The target was an MmcQ/YjbR family DNA-binding protein from Rhizobiaceae.

Target sequence: MTHDEFAALALSLPGAVESAHFGTRDFRAPRIFATLPAPNRAALNFLPDQQALMGEVYGALFAAIPNKWGTRGWTHLHLKDCPHDVAESALTMAWKNVQPR

Starting minibinder sequence: SREAERILERLLEAAEEGTAEALKEFMREFQEFIENEVKNPEVKRQLREVYEEMQRFLEKIEATGNEDDLPPEMMMMQEKVEAIMAAQ

Folding the sequences together gives this model.
């Protein structure tokens, strides 16, 4: 999955807008729920139990970010050969976490 | 280099704290590092641009009082600084 394909899925979600900070594309609605830090890697604003679930179900596609942000739930998604429905589900999950109430 | 590794470690520490005050404290150390320890003019120029972007972000945080996006923003800061220092 390319960055533009990932962005299209992210921007399909209600209220989602794209920006860029420090040369990294980010997606917010209104808080940041996803970023594109590298060509083959996205980062997702998961809760810890969502991180555990997606890692259990999809294995190597998802990995906790190896720091305190990963302990809080932030999770890398590997984009190479990532199915569109997997990325869409993950983006919806992260998007839901940043909604008001 | 050792000083580059140290500054990246200090950024990670500030990111883990995730407060505007932690970012401000890092930025003072970062500015000193850029001006005193970075010799390559292009690396110095690029790091100065990152510092200015950090300033604009901090001003936004202070104006809104909203630190919710500090963790993802500081992840992006760290990745950018690492990329600049790795590209020689």
């Amino acid at each position: 999955m390319t960055h533009d394909e990932f962005a299209a899925l992210a921007l399909s979600l209600p209220g989602a807008v794209e920006s860029a900070h420090f040369g990294t594309r980010d997606f917010r609605a209104p808080r940041i729920f996803a970023t594109l830090p590298a060509p083959n890697r996205a980062a997702l604003n998961f809760l810890p139990d969502q991180q555990a679930l997606m890692g259990e179900v999809y294995g190597a596609l998802f990995a906790a970010i190896p720091n305190k942000w990963g302990t809080r739930g932030w999770t890398h998604l590997h984009l190479k050969d990532c199915p569109h429905d997997v990325a869409e589900s993950a983006l919806t999950m992260a998007w839901k976490n940043v909604q008001p109430r | 280099s050792r000083e580059a590794e140290r500054i990246l470690e200090r950024l990670l520490e500030a990111a883990e704290e995730g407060t505007a005050e932690a970012l401000k404290e890092f930025m003072r150390e970062f500015q000193e590092f850029i001006e005193n320890e970075v010799k390559n003019p292009e690396v110095k120029r690029q790091l100065r641009e990152v510092y200015e972007e950090m300033q604009r972000f901090l001003e936004k945080i202070e104006a809104t009082g909203n630190e919710d996006d500090l963790p993802p923003e500081m992840m992006m800061m760290q990745e950018k600084v690492e990329a600049i220092m790795a590209a020689q």

All structures and binding effects below were computed rather than measured, and should be read as predictions.

## Candidate 1: P71Y

For P71Y, the model expected binding to hold. Pro71, in binder helix 4, lay against target Trp69. Tyrosine kept that contact, added a backbone hydrogen bond to Trp69 and reached target Arg72, while binder Met76 lost target Phe22. The starting sequence remained the working design.

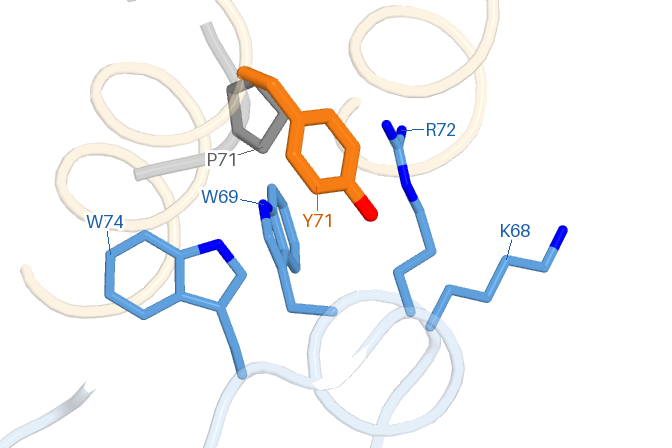
P71Y with target Lys68, Trp69, Arg72 and Trp74; close-ups show the old side chain gray, the new one orange and target residues blue. Throughout, dashed lines are the polar contacts of just the one model drawn; the text goes by what most predictions agree on, which may be fewer bonds.

## Candidate 2: D69E

Binding was examined for D69E, and the result was a predicted loss relative to the working design. Binder loop residue Asp69 had formed a salt bridge with target Arg28 and a hydrogen bond to the target's Ile32 backbone. The variant could not be placed reliably, but its conserved charge suggested that the extra length was at fault. Asp69 stayed.

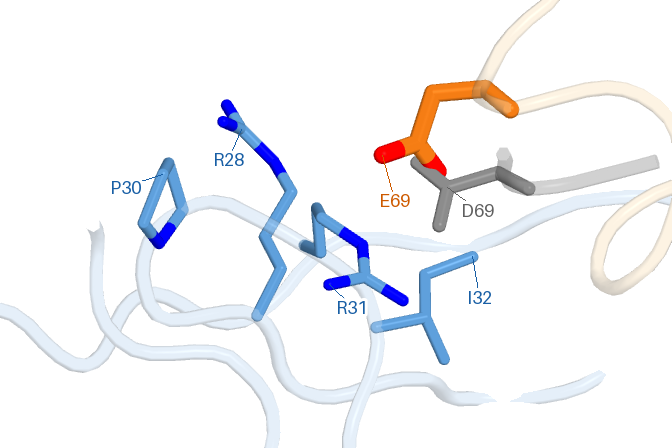
D69E with target Arg28, Pro30, Arg31 and Ile32.

## Candidate 3: P71Q

P71Q in the binder was expected to leave affinity intact. Glutamine rested against target Trp69 as proline had. Together with the tyrosine result, this suggested that position 71 accepted quite different side chains. Proline was retained.

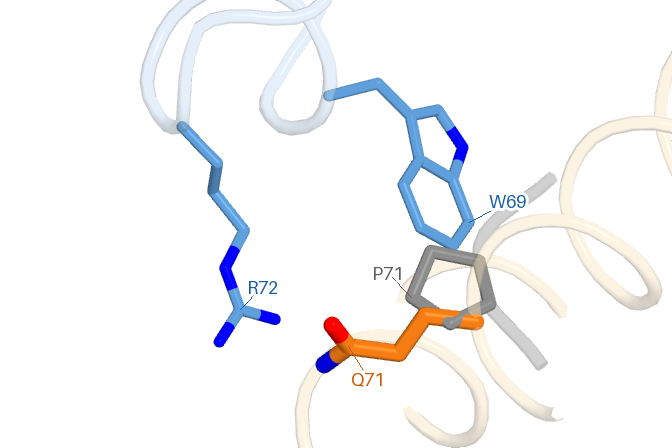
P71Q with target Trp69 and Arg72.

## Candidate 4: K44R

For K44R, the model expected no real change in binding. Neither side chain at this helix 3 position made lasting contact with the target, and the positive charge was preserved. The edit was not adopted.

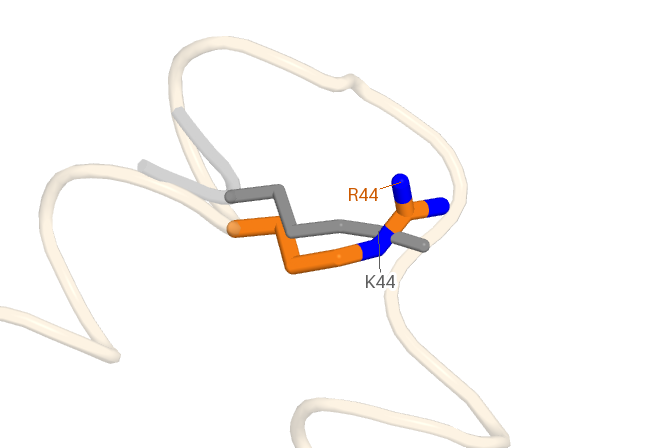
K44R, with no target residue near enough to draw.

## Candidate 5: Q78Y

Computed binding for Q78Y showed a large gain over the working design. Gln78 in helix 4 had no consistent partner, whereas tyrosine settled against target Trp69, its ring probably burying more of the indole. Binder Glu16 gained a backbone hydrogen bond to target Arg72, and binder Pro71 traded its packing against Trp69 for a backbone hydrogen bond. Q78Y entered the working design.

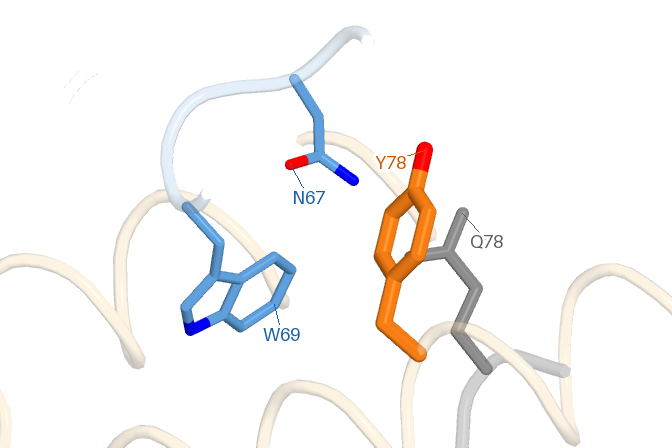
Q78Y with target Asn67 and Trp69.

## Candidate 6: E79M

E79M in the binder was expected to lower affinity sharply. Glu79 in helix 4 had only grazed target Pro37. Methionine made fuller contact, and binder Leu12 reached target Asn67. These added contacts did not explain the loss, and the edit was dropped.

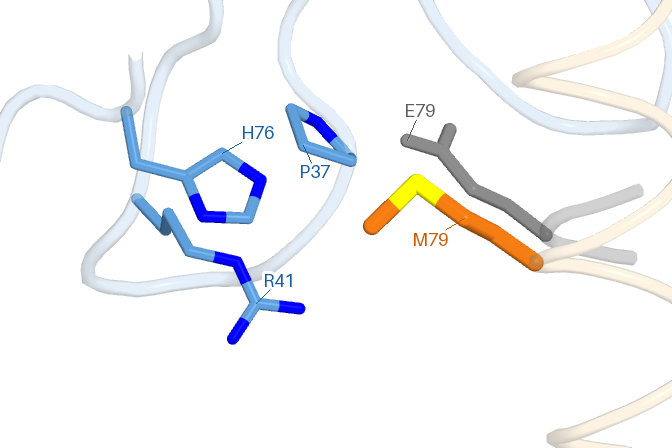
E79M with target Pro37, Arg41 and His76.

## Candidate 7: M75V

For M75V, the model expected binding to fall steeply. Met75 in helix 4 had nestled against target Trp69 and Trp74, and the variant had no dependable bound arrangement. The short, β-branched valine may have been unable to span both rings. Met75 was kept.

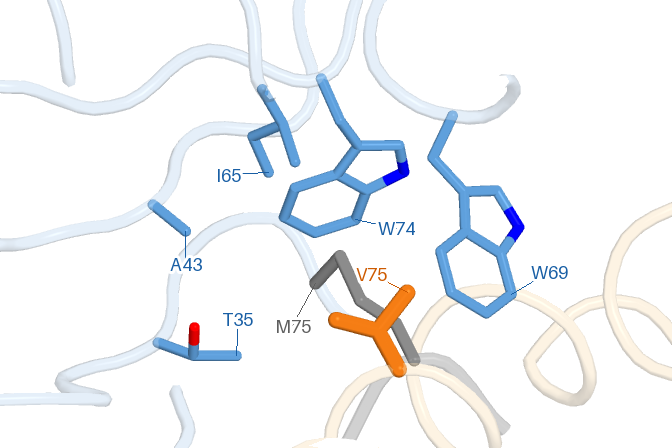
M75V with target Thr35, Ala43, Ile65, Trp69 and Trp74.

## Candidate 8: E16D

Modelled binding for E16D was on a par with the working design. In helix 1, aspartate preserved the packing and salt bridge with target Lys68, and a salt bridge to target Arg72 replaced the backbone hydrogen bond. Either acid appeared to suit this basic patch, and Glu16 stayed.

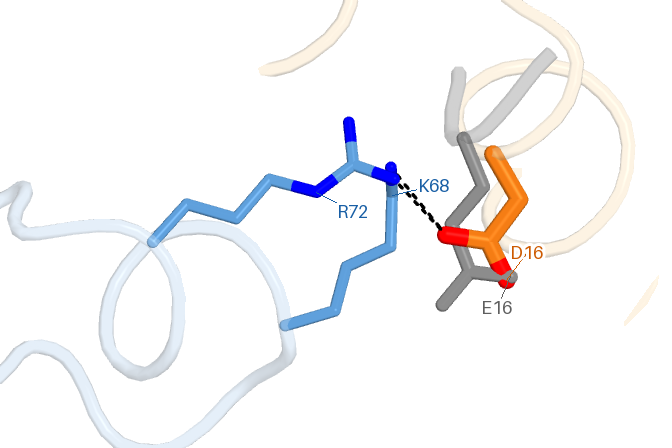
E16D with target Lys68 and Arg72.

## Candidate 9: E53G/M76K

E53G/M76K was expected to lower affinity greatly. Glycine in helix 3 gave up Glu53's hydrogen bond to the target's Phe22 backbone and most of its packing there, and binder Val50 and Met54 also lost Phe22. Lys76 in helix 4 kept most of methionine's contacts and paired with target Asp26, but sat near the like charge of target Arg28. Lost packing or repulsion could have contributed, and neither edit was kept.

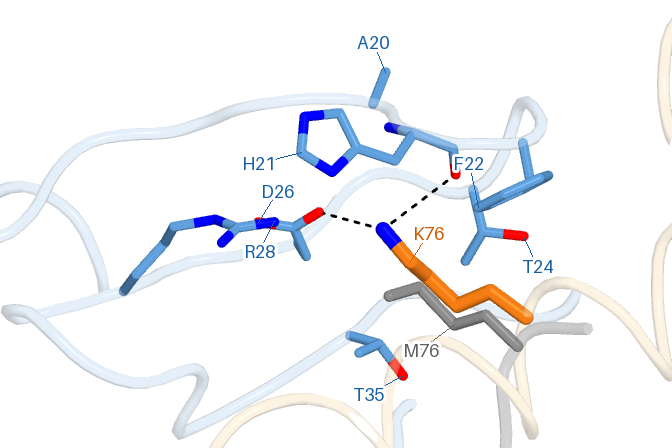
M76K with target His21, Phe22, Thr24, Asp26, Arg28 and Thr35.

## Candidate 10: E53A/E73Y

For E53A/E73Y, the model expected a large fall in binding. Binder Ala53 still touched target Phe22 but lost the hydrogen bond to its backbone. Tyr73 in helix 4 stayed against target His21 and Ile32, but lost the His21 hydrogen bond and exchanged a salt bridge with target Arg28 for a hydrogen bond. The effects could not be separated, and both edits were discarded.

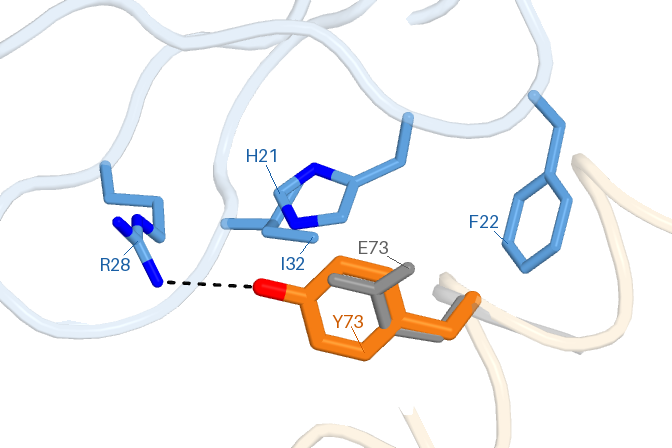
E73Y with target His21, Phe22, Arg28 and Ile32.

## Candidate 11: M77Q/Y78R

Binding was computed for M77Q/Y78R, and the result was a large loss relative to the working design. Binder Met77 had contacted target Phe22, and Tyr78 target Trp69. The variant's placement was uncertain, though polar replacements plausibly covered these rings less well. The pair was set aside.

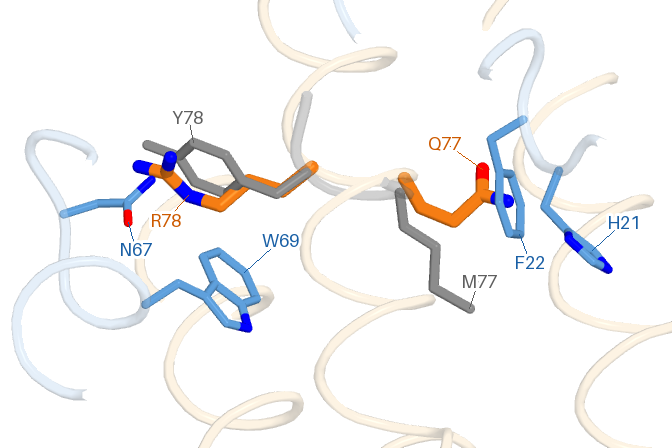
M77Q/Y78R overlaid on the earlier design's pose, with target His21, Phe22, Asn67 and Trp69.

## Candidate 12: E53L/M75W

E53L/M75W was expected to weaken affinity severely. Binder Glu53 had engaged target Phe22, and Met75 target Trp69 and Trp74. No reliable complex emerged for the variant. Tryptophan may have crowded that site, but E53L could also have contributed, and neither was retained.

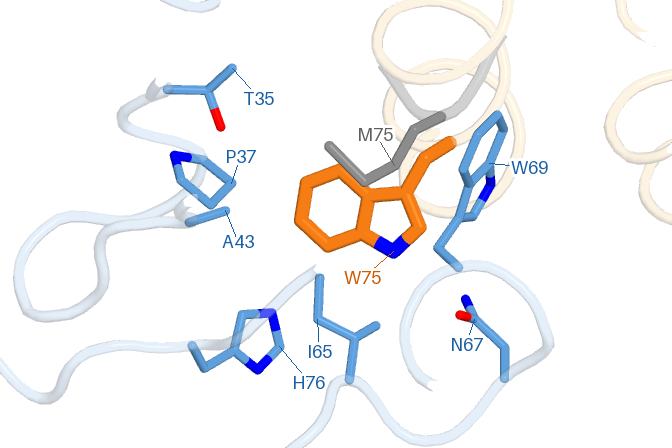
M75W with target residues including Thr35, Pro37, Ile65 and Trp69.

## Candidate 13: E16Y/M76F

For E16Y/M76F, the model expected binding to drop sharply. The edits removed the acid paired with target Lys68 and put a rigid ring where flexible Met76 had fitted among target His21, Phe22, Thr24, Asp26 and Thr35. Without a trustworthy structure, the cause remained unresolved. The working design was unchanged.

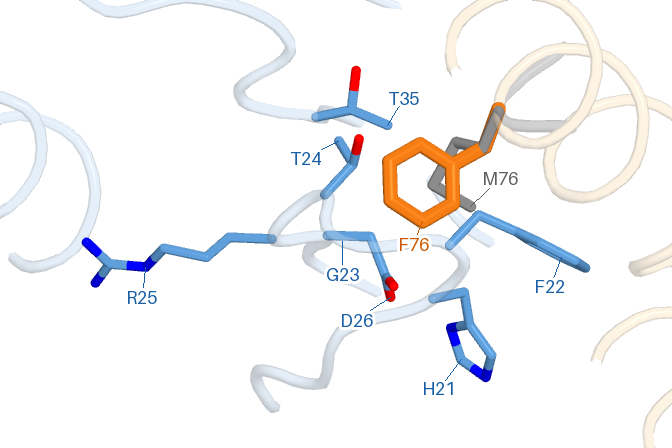
M76F overlaid on the earlier design's pose, with target His21 through Asp26 and Thr35.

## Candidate 14: L12E

Predicted binding for L12E showed a gain over the working design. Leu12 in helix 1 had touched target Trp69. Glutamate kept that contact, lay along target Lys68 and hydrogen-bonded to its backbone. This polar anchor may have outweighed the loss of binder Glu16's backbone hydrogen bond to target Arg72. L12E was carried forward.

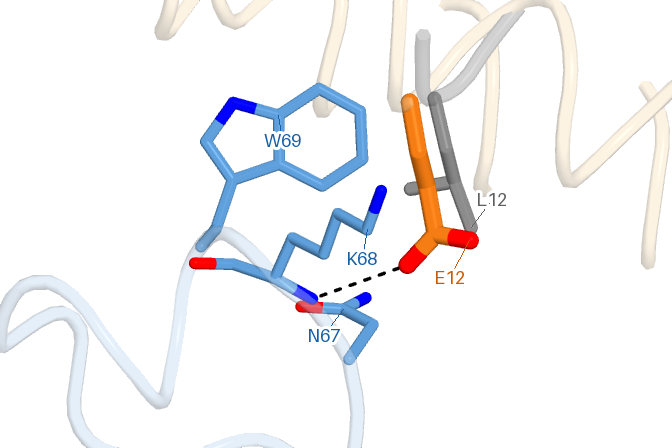
L12E with target Asn67, Lys68 and Trp69.

## Candidate 15: V50L/E53D

V50L/E53D in the binder was expected to raise affinity. Both helix 3 positions still contacted target Phe22, although Asp53 lacked the hydrogen bond to its backbone. Binder Phe57 gained contact with Phe22 and Tyr78 with target Asn67, while Glu73 left target Ile32. Closer enclosure of Phe22 was a possible cause, but neither edit could be credited alone. Both joined the working design.

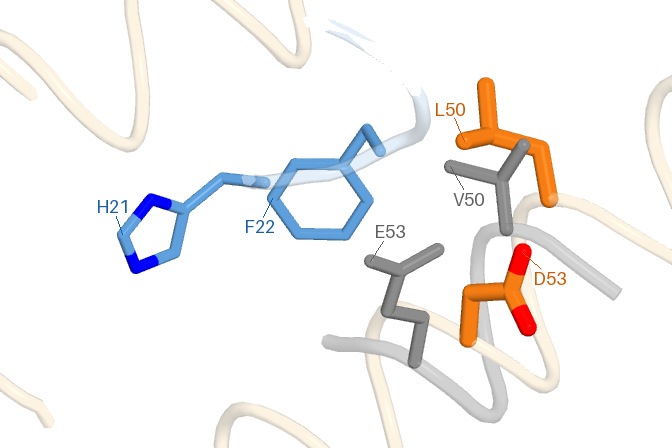
V50L/E53D with target His21 and Phe22.

## Candidate 16: D69N/M75L

For D69N/M75L, the model expected binding to hold. Binder Asn69 kept the hydrogen bond to the target backbone at Ile32 and added one at Pro30, while Leu75 still reached target Trp69 and Trp74. Elsewhere, binder Glu73 lost target His21 and regained Ile32. Similar side-chain sizes may have explained the tolerance. The pair was not adopted.

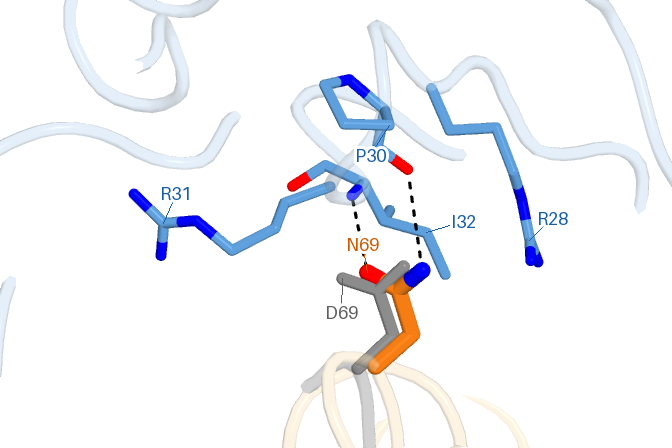
D69N with target Arg28, Pro30, Arg31 and Ile32.

## Candidate 17: D53E/E73I

Binding was modelled for D53E/E73I, and the result was parity with the working design. Binder Glu53 touched target Phe22 without recovering its earlier hydrogen bond. Ile73 gave up the hydrogen bond to target His21 but contacted His21, Phe22 and Ile32, so nonpolar packing may have compensated. Neither edit was kept.

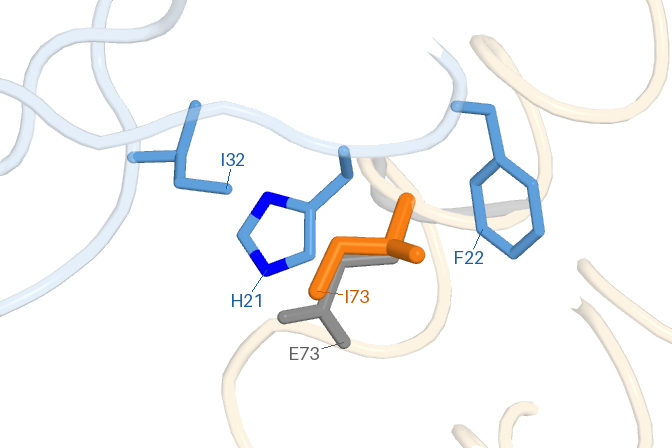
E73I with target His21, Phe22 and Ile32.

## Candidate 18: L50Y

L50Y in the binder was expected to lower affinity greatly. Tyrosine still met target Phe22, and binder Met77 reached target His21, but binder Met54 lost Phe22 and Glu73 lost His21 entirely. The larger ring probably disturbed the surrounding fit, and Leu50 stayed.

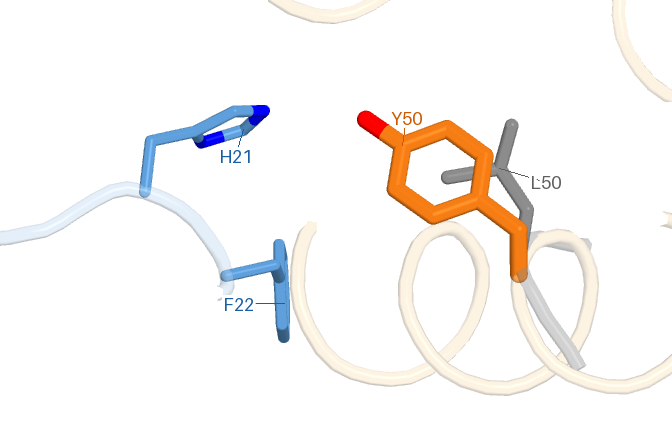
L50Y with target His21 and Phe22.

## Final design and target preferences

The best design carried L12E/V50L/E53D/Q78Y. It was predicted to bind far better than the starting design, and its interface was modelled with confidence.

Final sequence: SREAERILERLEEAAEEGTAEALKEFMREFQEFIENEVKNPEVKRQLRELYEDMQRFLEKIEATGNEDDLPPEMMMMYEKVEAIMAAQ

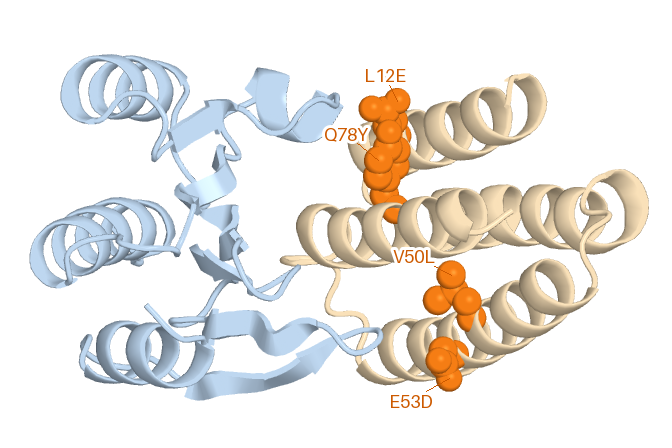
The final complex, with the target pale blue, the binder pale orange and the side chains changed from the start as orange spheres.

The predictions favored a binder that surrounded two target aromatic residues, Trp69 and Phe22. Around Trp69, they favored tyrosine at binder position 78, glutamate at 12 to reach the target's Lys68 backbone, and either acid at 16 to pair with Lys68. Position 75 suited a medium-sized nonpolar side chain, methionine or leucine, spanning target Trp69 and Trp74.

Around Phe22, the favored arrangement combined binder Leu50 and Asp53 with Met54, Phe57, Met77 and Lys80, while Met76 lay across the neighboring target strands. In the binder loop, a short aspartate or asparagine at 69 suited the target's Ile32 backbone. Position 71 was permissive, and 73 accepted isoleucine alongside D53E.

The predictions disfavored tyrosine at binder position 50, glutamate at 69, valine at 75 and methionine at 79. Tyrosine at 16 or 73, glycine, alanine or leucine at 53, tryptophan at 75, lysine or phenylalanine at 76, and M77Q/Y78R also fared poorly, but were seen only in paired edits. Added contacts alone did not ensure better predicted binding.